Designing a minibinder against ZapA

The site on ZapA, a cell division protein from Bacteroidota, poses a mixed chemical problem. Its helices present hydrophobic side chains, an adjoining strand offers backbone hydrogen bonds, and charged groups lie nearby. A 77-residue binder has to accommodate them all. Nothing here is measured: both the structures and the effects on binding come from computational prediction.

The target sequence: MATTYQEEGKNLKINVFIADEKYAILIPRNEHQSDEEEIIRRSAKRVNDAIRELESVQKGITRVNSLAMVALQLAVNLSKLSAAHQSRENDIEKSLRELEAELGEEVKRINEYISKE

The starting binder: MKSPKEEFESLSDERKAVAAIIAFLSALNGGPVGVAPPIVDKDGILEIYIYDDDDDDDDEAEALYKIMVDFVKKLLQ

Computed backbone of the complex, before any changes:
Amino acid sequence: MATTYQEEGKNLKINVFIADEKYAILIPRNEHQSDEEEIIRRSAKRVNDAIRELESVQKGITRVNSLAMVALQLAVNLSKLSAAHQSRENDIEKSLRELEAELGEEVKRINEYISKE
Amino acid sequence: MKSPKEEFESLSDERKAVAAIIAFLSALNGGPVGVAPPIVDKDGILEIYIYDDDDDDDDEAEALYKIMVDFVKKLLQ
């Protein structure tokens, strides 16, 4: 499978079609650029398949609205991933604050005992 | 020089949607979330840059992400 791309200094330019229009995606050159290129081309295919499916079940949907619905799906998935990550961070931070507060009270009690003597 | 918000806001609605799709896909694939403002080249092709962002306090990239999310929500109202 021949891949055509332009070599431009620090970036690799990957031309893909999304919703029948050409776009150029530029990524940094690195030793893993072939893997990243494959992910981008596969992702473009996934997007085009999703658009095709939406247009097949919703007669009369505009191209802009089909794109927006795909973007919303991705944003929702990304928000779910971020929410799960943030919930774990919040739990850890809460536990650390409670421990810090408890240690602070212990230090105060110890200082009070020392001062009596 | 145009801000990331100004560059994104100047795009057609279709191109805004595609830019948002690419930014969200990059973030979901565990890649860099630093997406530069899209630029239309002299041939009329929209160029979307994806770069490594190993700086956790990149406020410009985060602000652009939020603008893209708001755009998608507005289109679907």

Every swap is in the binder, and each variant is compared with the parent sequence, meaning the best design so far.

Binder E14 rests on target L67 near the like-charged E21, L28 touches target L74, N77 and L78, and L76 touches target A68, M69 and L72. What is the verdict on E14L/L28Q/L76G? Detrimental, the prediction says, so the parent stays. The variant cannot be placed confidently on ZapA. Losing two hydrophobic side chains is a plausible cause, though the swaps cannot be separated.

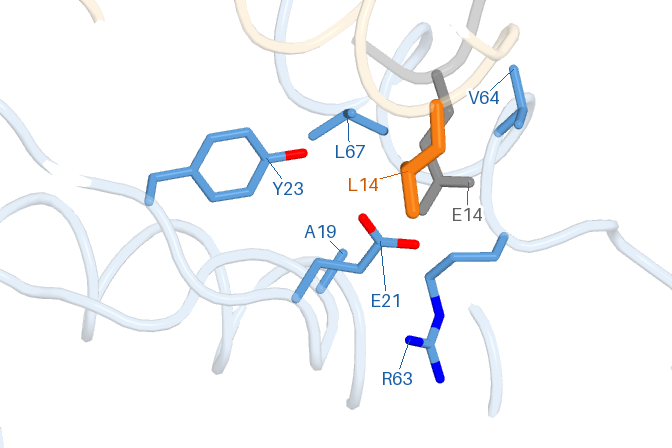
E14L beside target E21, V64 and L67, with the old side chain gray, the new one orange and target residues blue. Throughout, dashed lines are the polar contacts of just the one model drawn; the description keeps to bonds found in a majority of the models.

Binder I48 sits in a strand, forming backbone hydrogen bonds with target A24 and L26. If we introduce I48V, should the binder improve? Yes, a large improvement is expected, and this becomes the parent sequence. Valine keeps both bonds, and binder D41 gains a salt bridge with target K13. The smaller side chain may let the strand settle better, but the contacts hardly explain so large a gain.

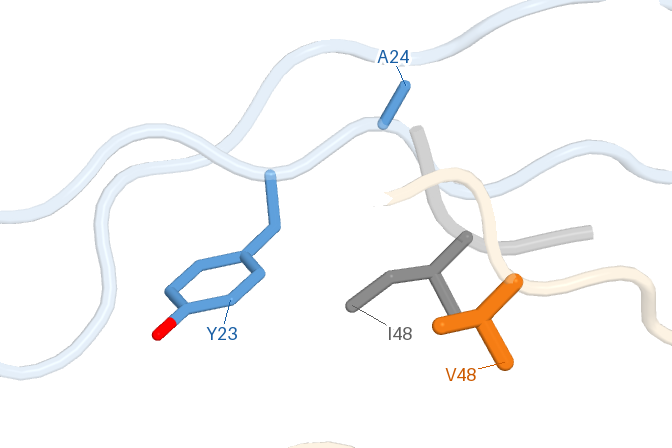
I48V near target Y23 and A24.

Besides E14 and L76, consider binder K73, which grazes target L99. Suppose E14L/K73Q/L76V were present: would the binder be poorer? Yes, much poorer by prediction, and the variant is dropped. L14 meets target V64 and L67, Q73 brushes target L72, and V76 keeps leucine's partners. Shorter valine may fill the space less well, but no clear culprit emerges.

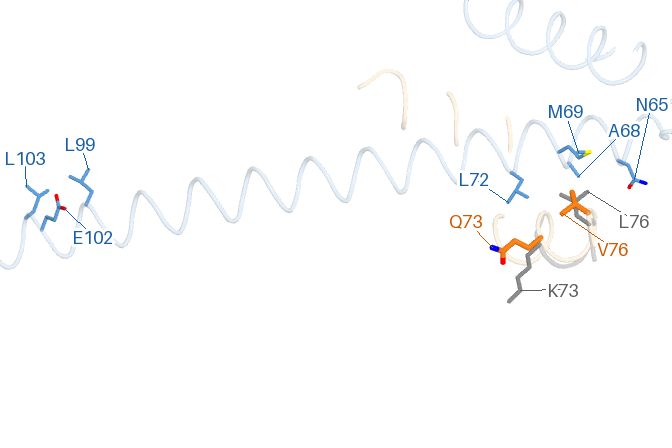
L76V and K73Q near target A68, M69, L72 and L99.

Binder F24 lies against target A71, L74 and A75, while V48 pairs with the target strand. How does F24M/V48I affect the thermodynamic favourability of binding? It is predicted to go down, so the parent stays. Both positions keep their partners. Undoing the helpful valine swap could suffice, so methionine cannot be judged separately.

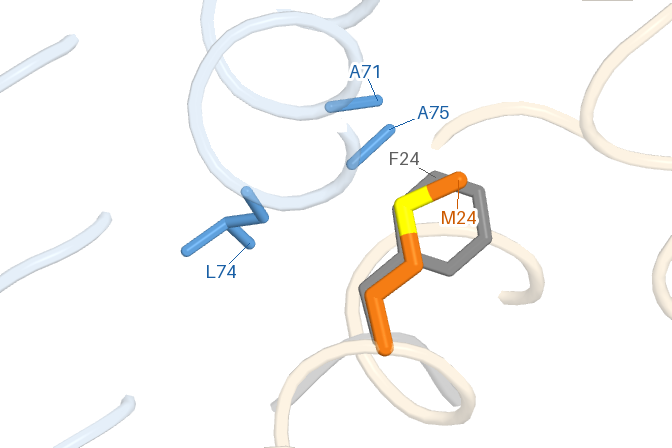
F24M beside target A71, L74 and A75.

Binder I22 contacts target I18 and I25, and Y51, in a loop, only skims target P28. Is binding worse or better with I22E/Y51M? Far worse in the model, which finds no reliable arrangement, and neither swap is kept. Burying a carboxylate against two isoleucines is the likelier problem, though it is not tested alone.

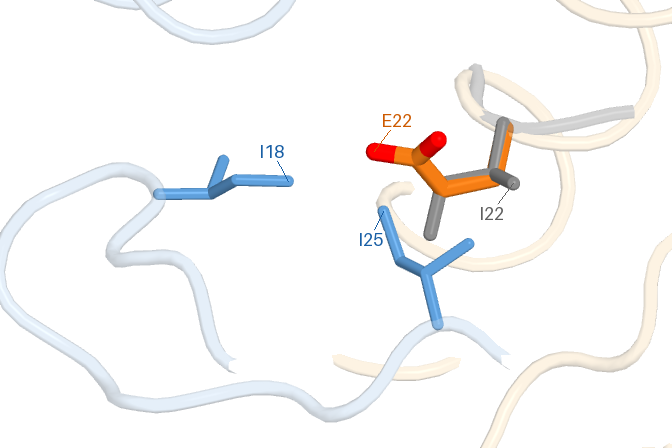
I22E beside target I18 and I25.

Binder E14 still lies near target E21, and L25 touches target S43, V47 and L74. Would you expect E14Q/L25R to destabilise the complex? No, it is predicted to be stabilised, and the variant becomes the parent sequence. Q14 hydrogen-bonds to the backbone of target A19, and binder R15 forms a salt bridge with target E21. R25, though near target R46, keeps contact with L74, bonds to the target's I114 backbone and pairs with its E117. The binder's D41 salt bridge is lost. Relieved repulsion and new polar bonds may both contribute.

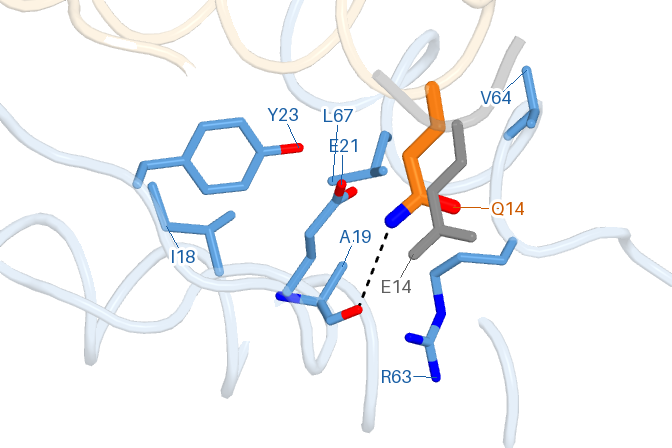
E14Q near target A19, E21 and L67.

Binder G34 has no lasting target contact, L75 touches target V64 and A68, and F24 covers target A71, L74 and A75. The verdict on F24L/G34A/L75Q? Strongly detrimental by prediction, and it is set aside. The three positions keep their contact patterns, but binder Y65 loses target L78, and K73 loses target S95 and L96. A smaller residue at 24 or a polar one at 75 could loosen the fit.

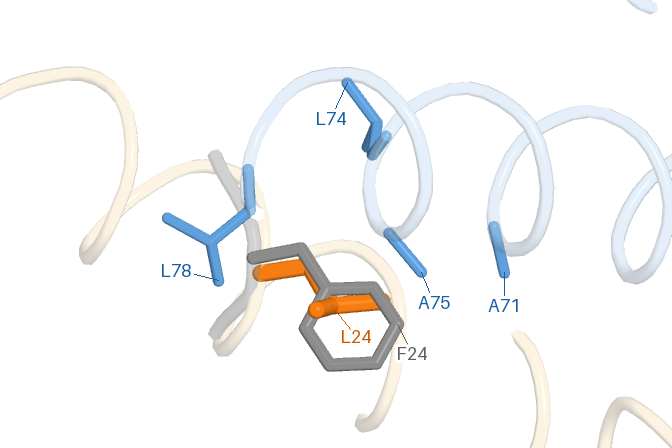
F24L among target A71, L74, A75 and L78.

Binder Q14 and A17 both touch target L67, and R25 reaches target I114 and E117. Should we expect Q14L/A17I/R25S to improve the binder? No, a steep decline is predicted, and the parent stands. The variant's position is uncertain. It gives up the polar bonds of Q14 and R25, and isoleucine may crowd the space that alanine occupies.

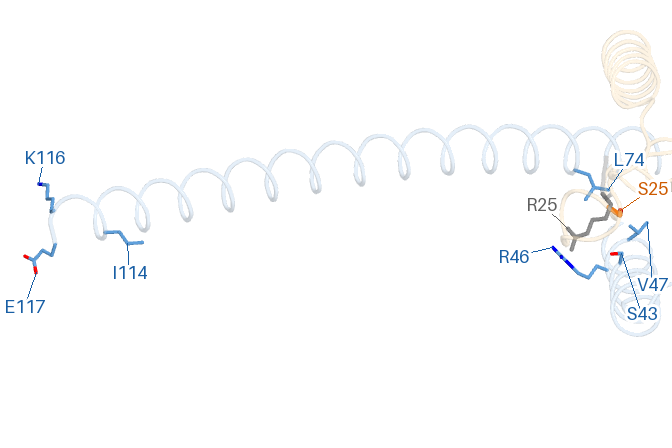
R25S near target S43, L74, I114 and E117.

Suppose F24L alone were present, replacing the ring over target A71, L74 and A75. Would the binder be poorer? Yes, far poorer in the prediction, so phenylalanine stays. Leucine touches the same residues, but the binder's hydrogen bonds to target I114 and S95 disappear. A broad, flat ring probably fills this surface in a way that hydrophobicity alone cannot match.

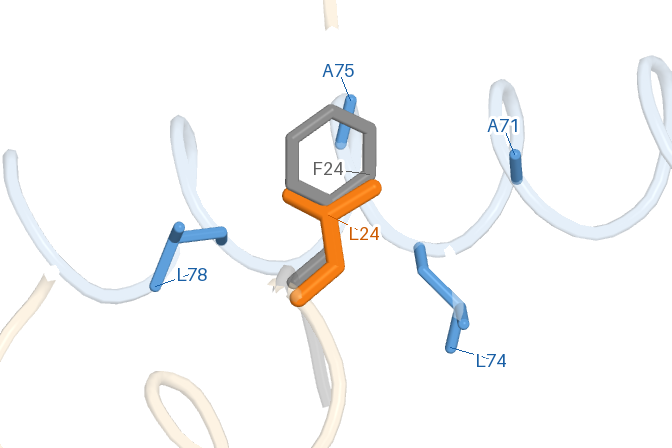
F24L with target A71, L74, A75 and L78.

Binder D13, in a helix, rests on target V64. How does D13P affect the favourability of binding? It is essentially unaffected in the model, and the parent is retained. Proline also touches target V64, suggesting that this contact does not need a charge.

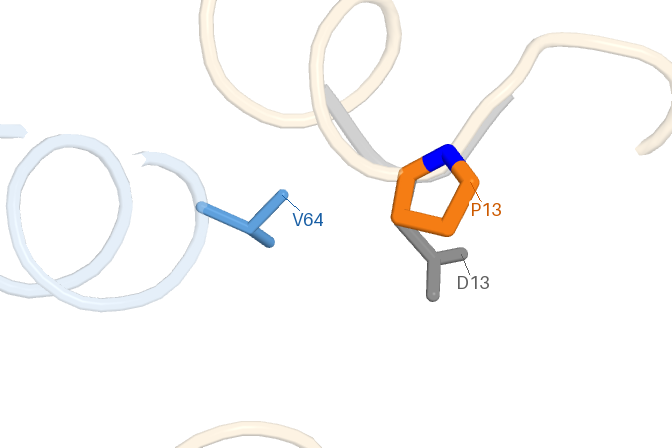
D13P beside target V64.

Binder Y49, in the strand, lies on target L26. Is binding worse or better with Y49R? Neither; it is predicted to be about the same, and the swap is not adopted here. Arginine keeps the contact, probably through its hydrocarbon stem, and binder D52 now touches target P28.

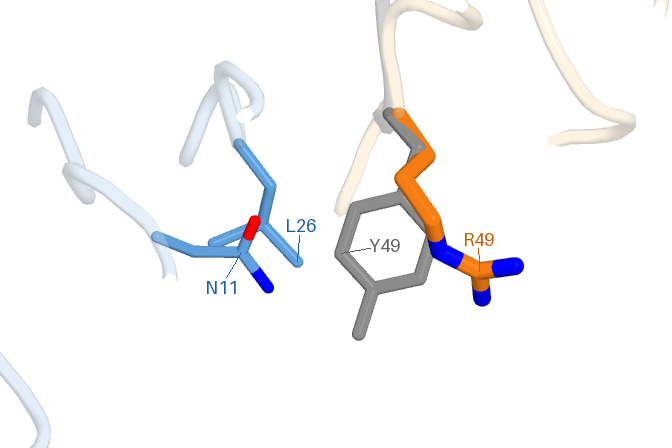
Y49R near target N11 and L26.

Binder A17 touches target L67, E47 rests on target L26 and pairs with K13, and E62 pairs with target R88. Would A17G/E47P/E62V destabilise the complex? Yes, severely according to the prediction, and it is discarded. No dependable bound structure emerges. Both salt-bridging side chains are gone, proline can distort a strand and glycine can weaken a helix, so several causes are possible.

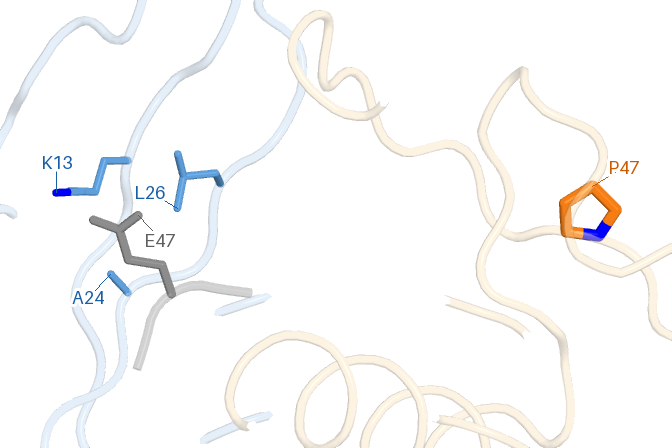
E47P overlaid on the parent's pose, near target K13, A24 and L26.

Binder S26 makes no persistent target contact, V33 grazes target L78, and Y49 lies on target L26. The verdict on S26V/V33K/Y49R? Beneficial by prediction, and this becomes the parent sequence. K33 forms a salt bridge with target E36, V26 still has no steady partner, and R49 stays on target L26. Binder I50 and D52 gain contact with target P28. Since Y49R was neutral alone, the salt bridge is an appealing explanation, but an unproven one.

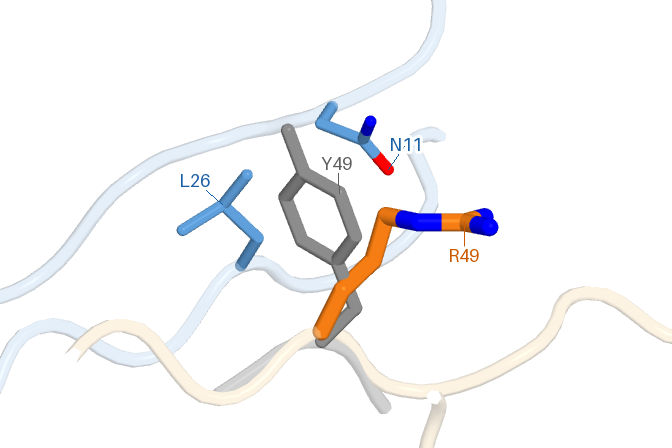
Y49R alongside target N11 and L26.

In this parent, D13 still touches target V64, and F24 target A71, L74 and A75. Should D13P/F24L improve the binder? No, a large decline is expected, and the pair is rejected. Both keep their partners, while binder V72 loses target L72. The earlier single swaps point to F24L.

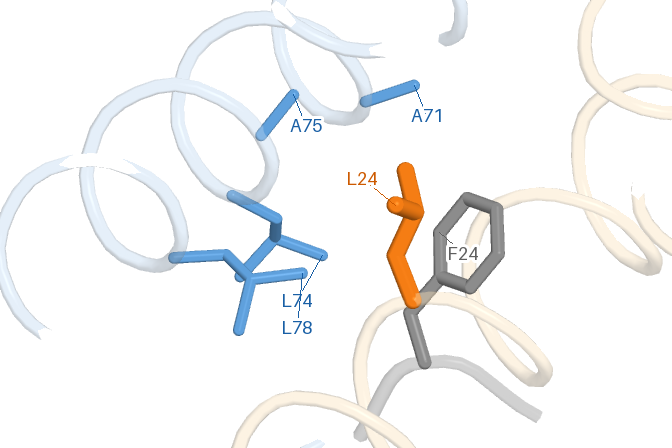
F24L near target A71, L74, A75 and L78.

Suppose this parent carried only F24L, at that same helical patch. Would it be a poorer binder? Yes, the predicted loss is large, and the parent stays. The contacts are unchanged and do not explain it, but the result shows that proline is not needed for the decline.

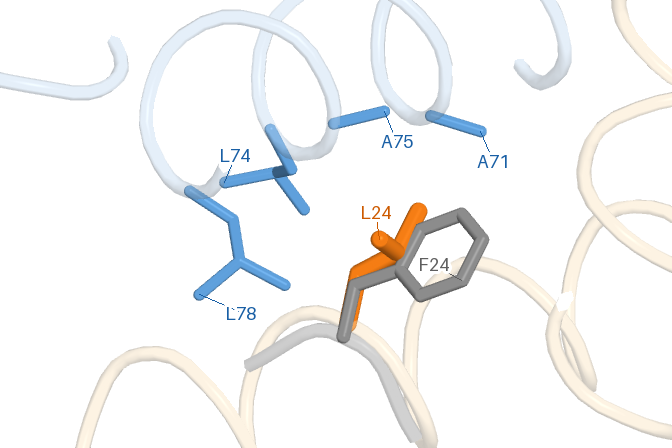
F24L against target A71, L74, A75 and L78.

How does F24D, replacing the ring on target A71, L74 and A75, affect the favourability of binding? It goes down sharply in the model, and the swap is not kept. Aspartate retains only target L74, while binder A27 loses target L78 and L28 loses target L74 and N77. A short, charged side chain probably leaves this nonpolar patch uncovered and is costly to strip of water.

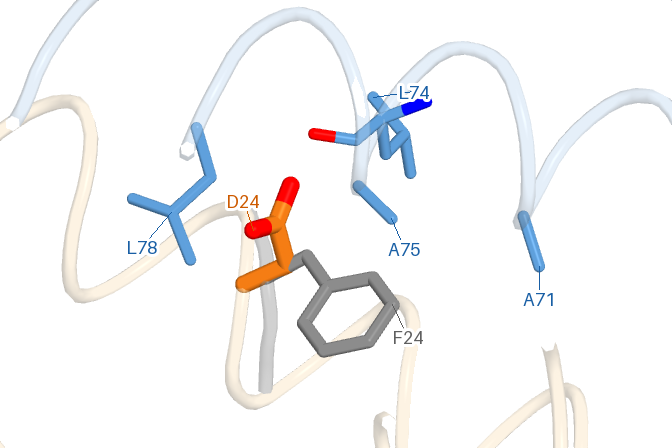
F24D facing target A71, L74, A75 and L78.

The best design carries E14Q/L25R/S26V/V33K/I48V/Y49R. It is predicted to bind far better than the start, with a confidently modelled interface in which R25 now hydrogen-bonds to target S43.

Its sequence: MKSPKEEFESLSDQRKAVAAIIAFRVALNGGPKGVAPPIVDKDGILEVRIYDDDDDDDDEAEALYKIMVDFVKKLLQ

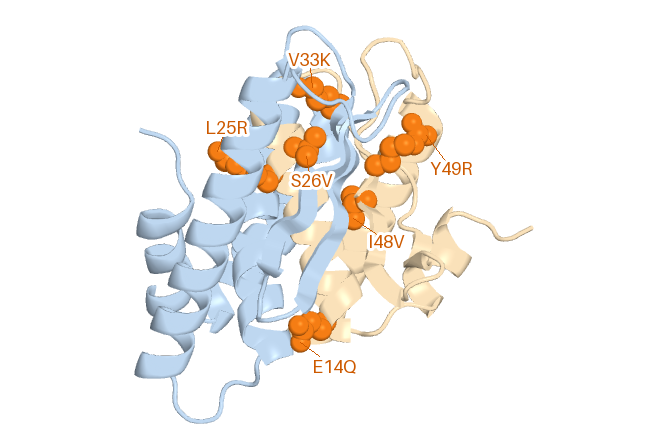
The whole final complex, with the target pale blue, the binder pale orange and side chains that differ from the start as orange spheres.

The predictions favour a hydrophobic core with phenylalanine at binder position 24, over target A71, L74 and A75. Around it, binder V18, I21, I22, L28, L75 and L76 supply nonpolar contacts, although none is tested alone. Binder residues 46 to 50 pair with the target strand at A24 and L26, with valine preferred to isoleucine at 48. Polar partners appear useful around this core, on evidence from combined swaps: glutamine at 14, arginine at 25 and lysine at 33. Position 13 tolerates proline, and 49 accepts tyrosine or arginine.

The clearest things to avoid are leucine and aspartate at 24. More tentatively, the predictions disfavour leucine at 14, proline in the pairing strand, and polar or shortened replacements for the hydrophobic residues at 22, 28, 75 and 76.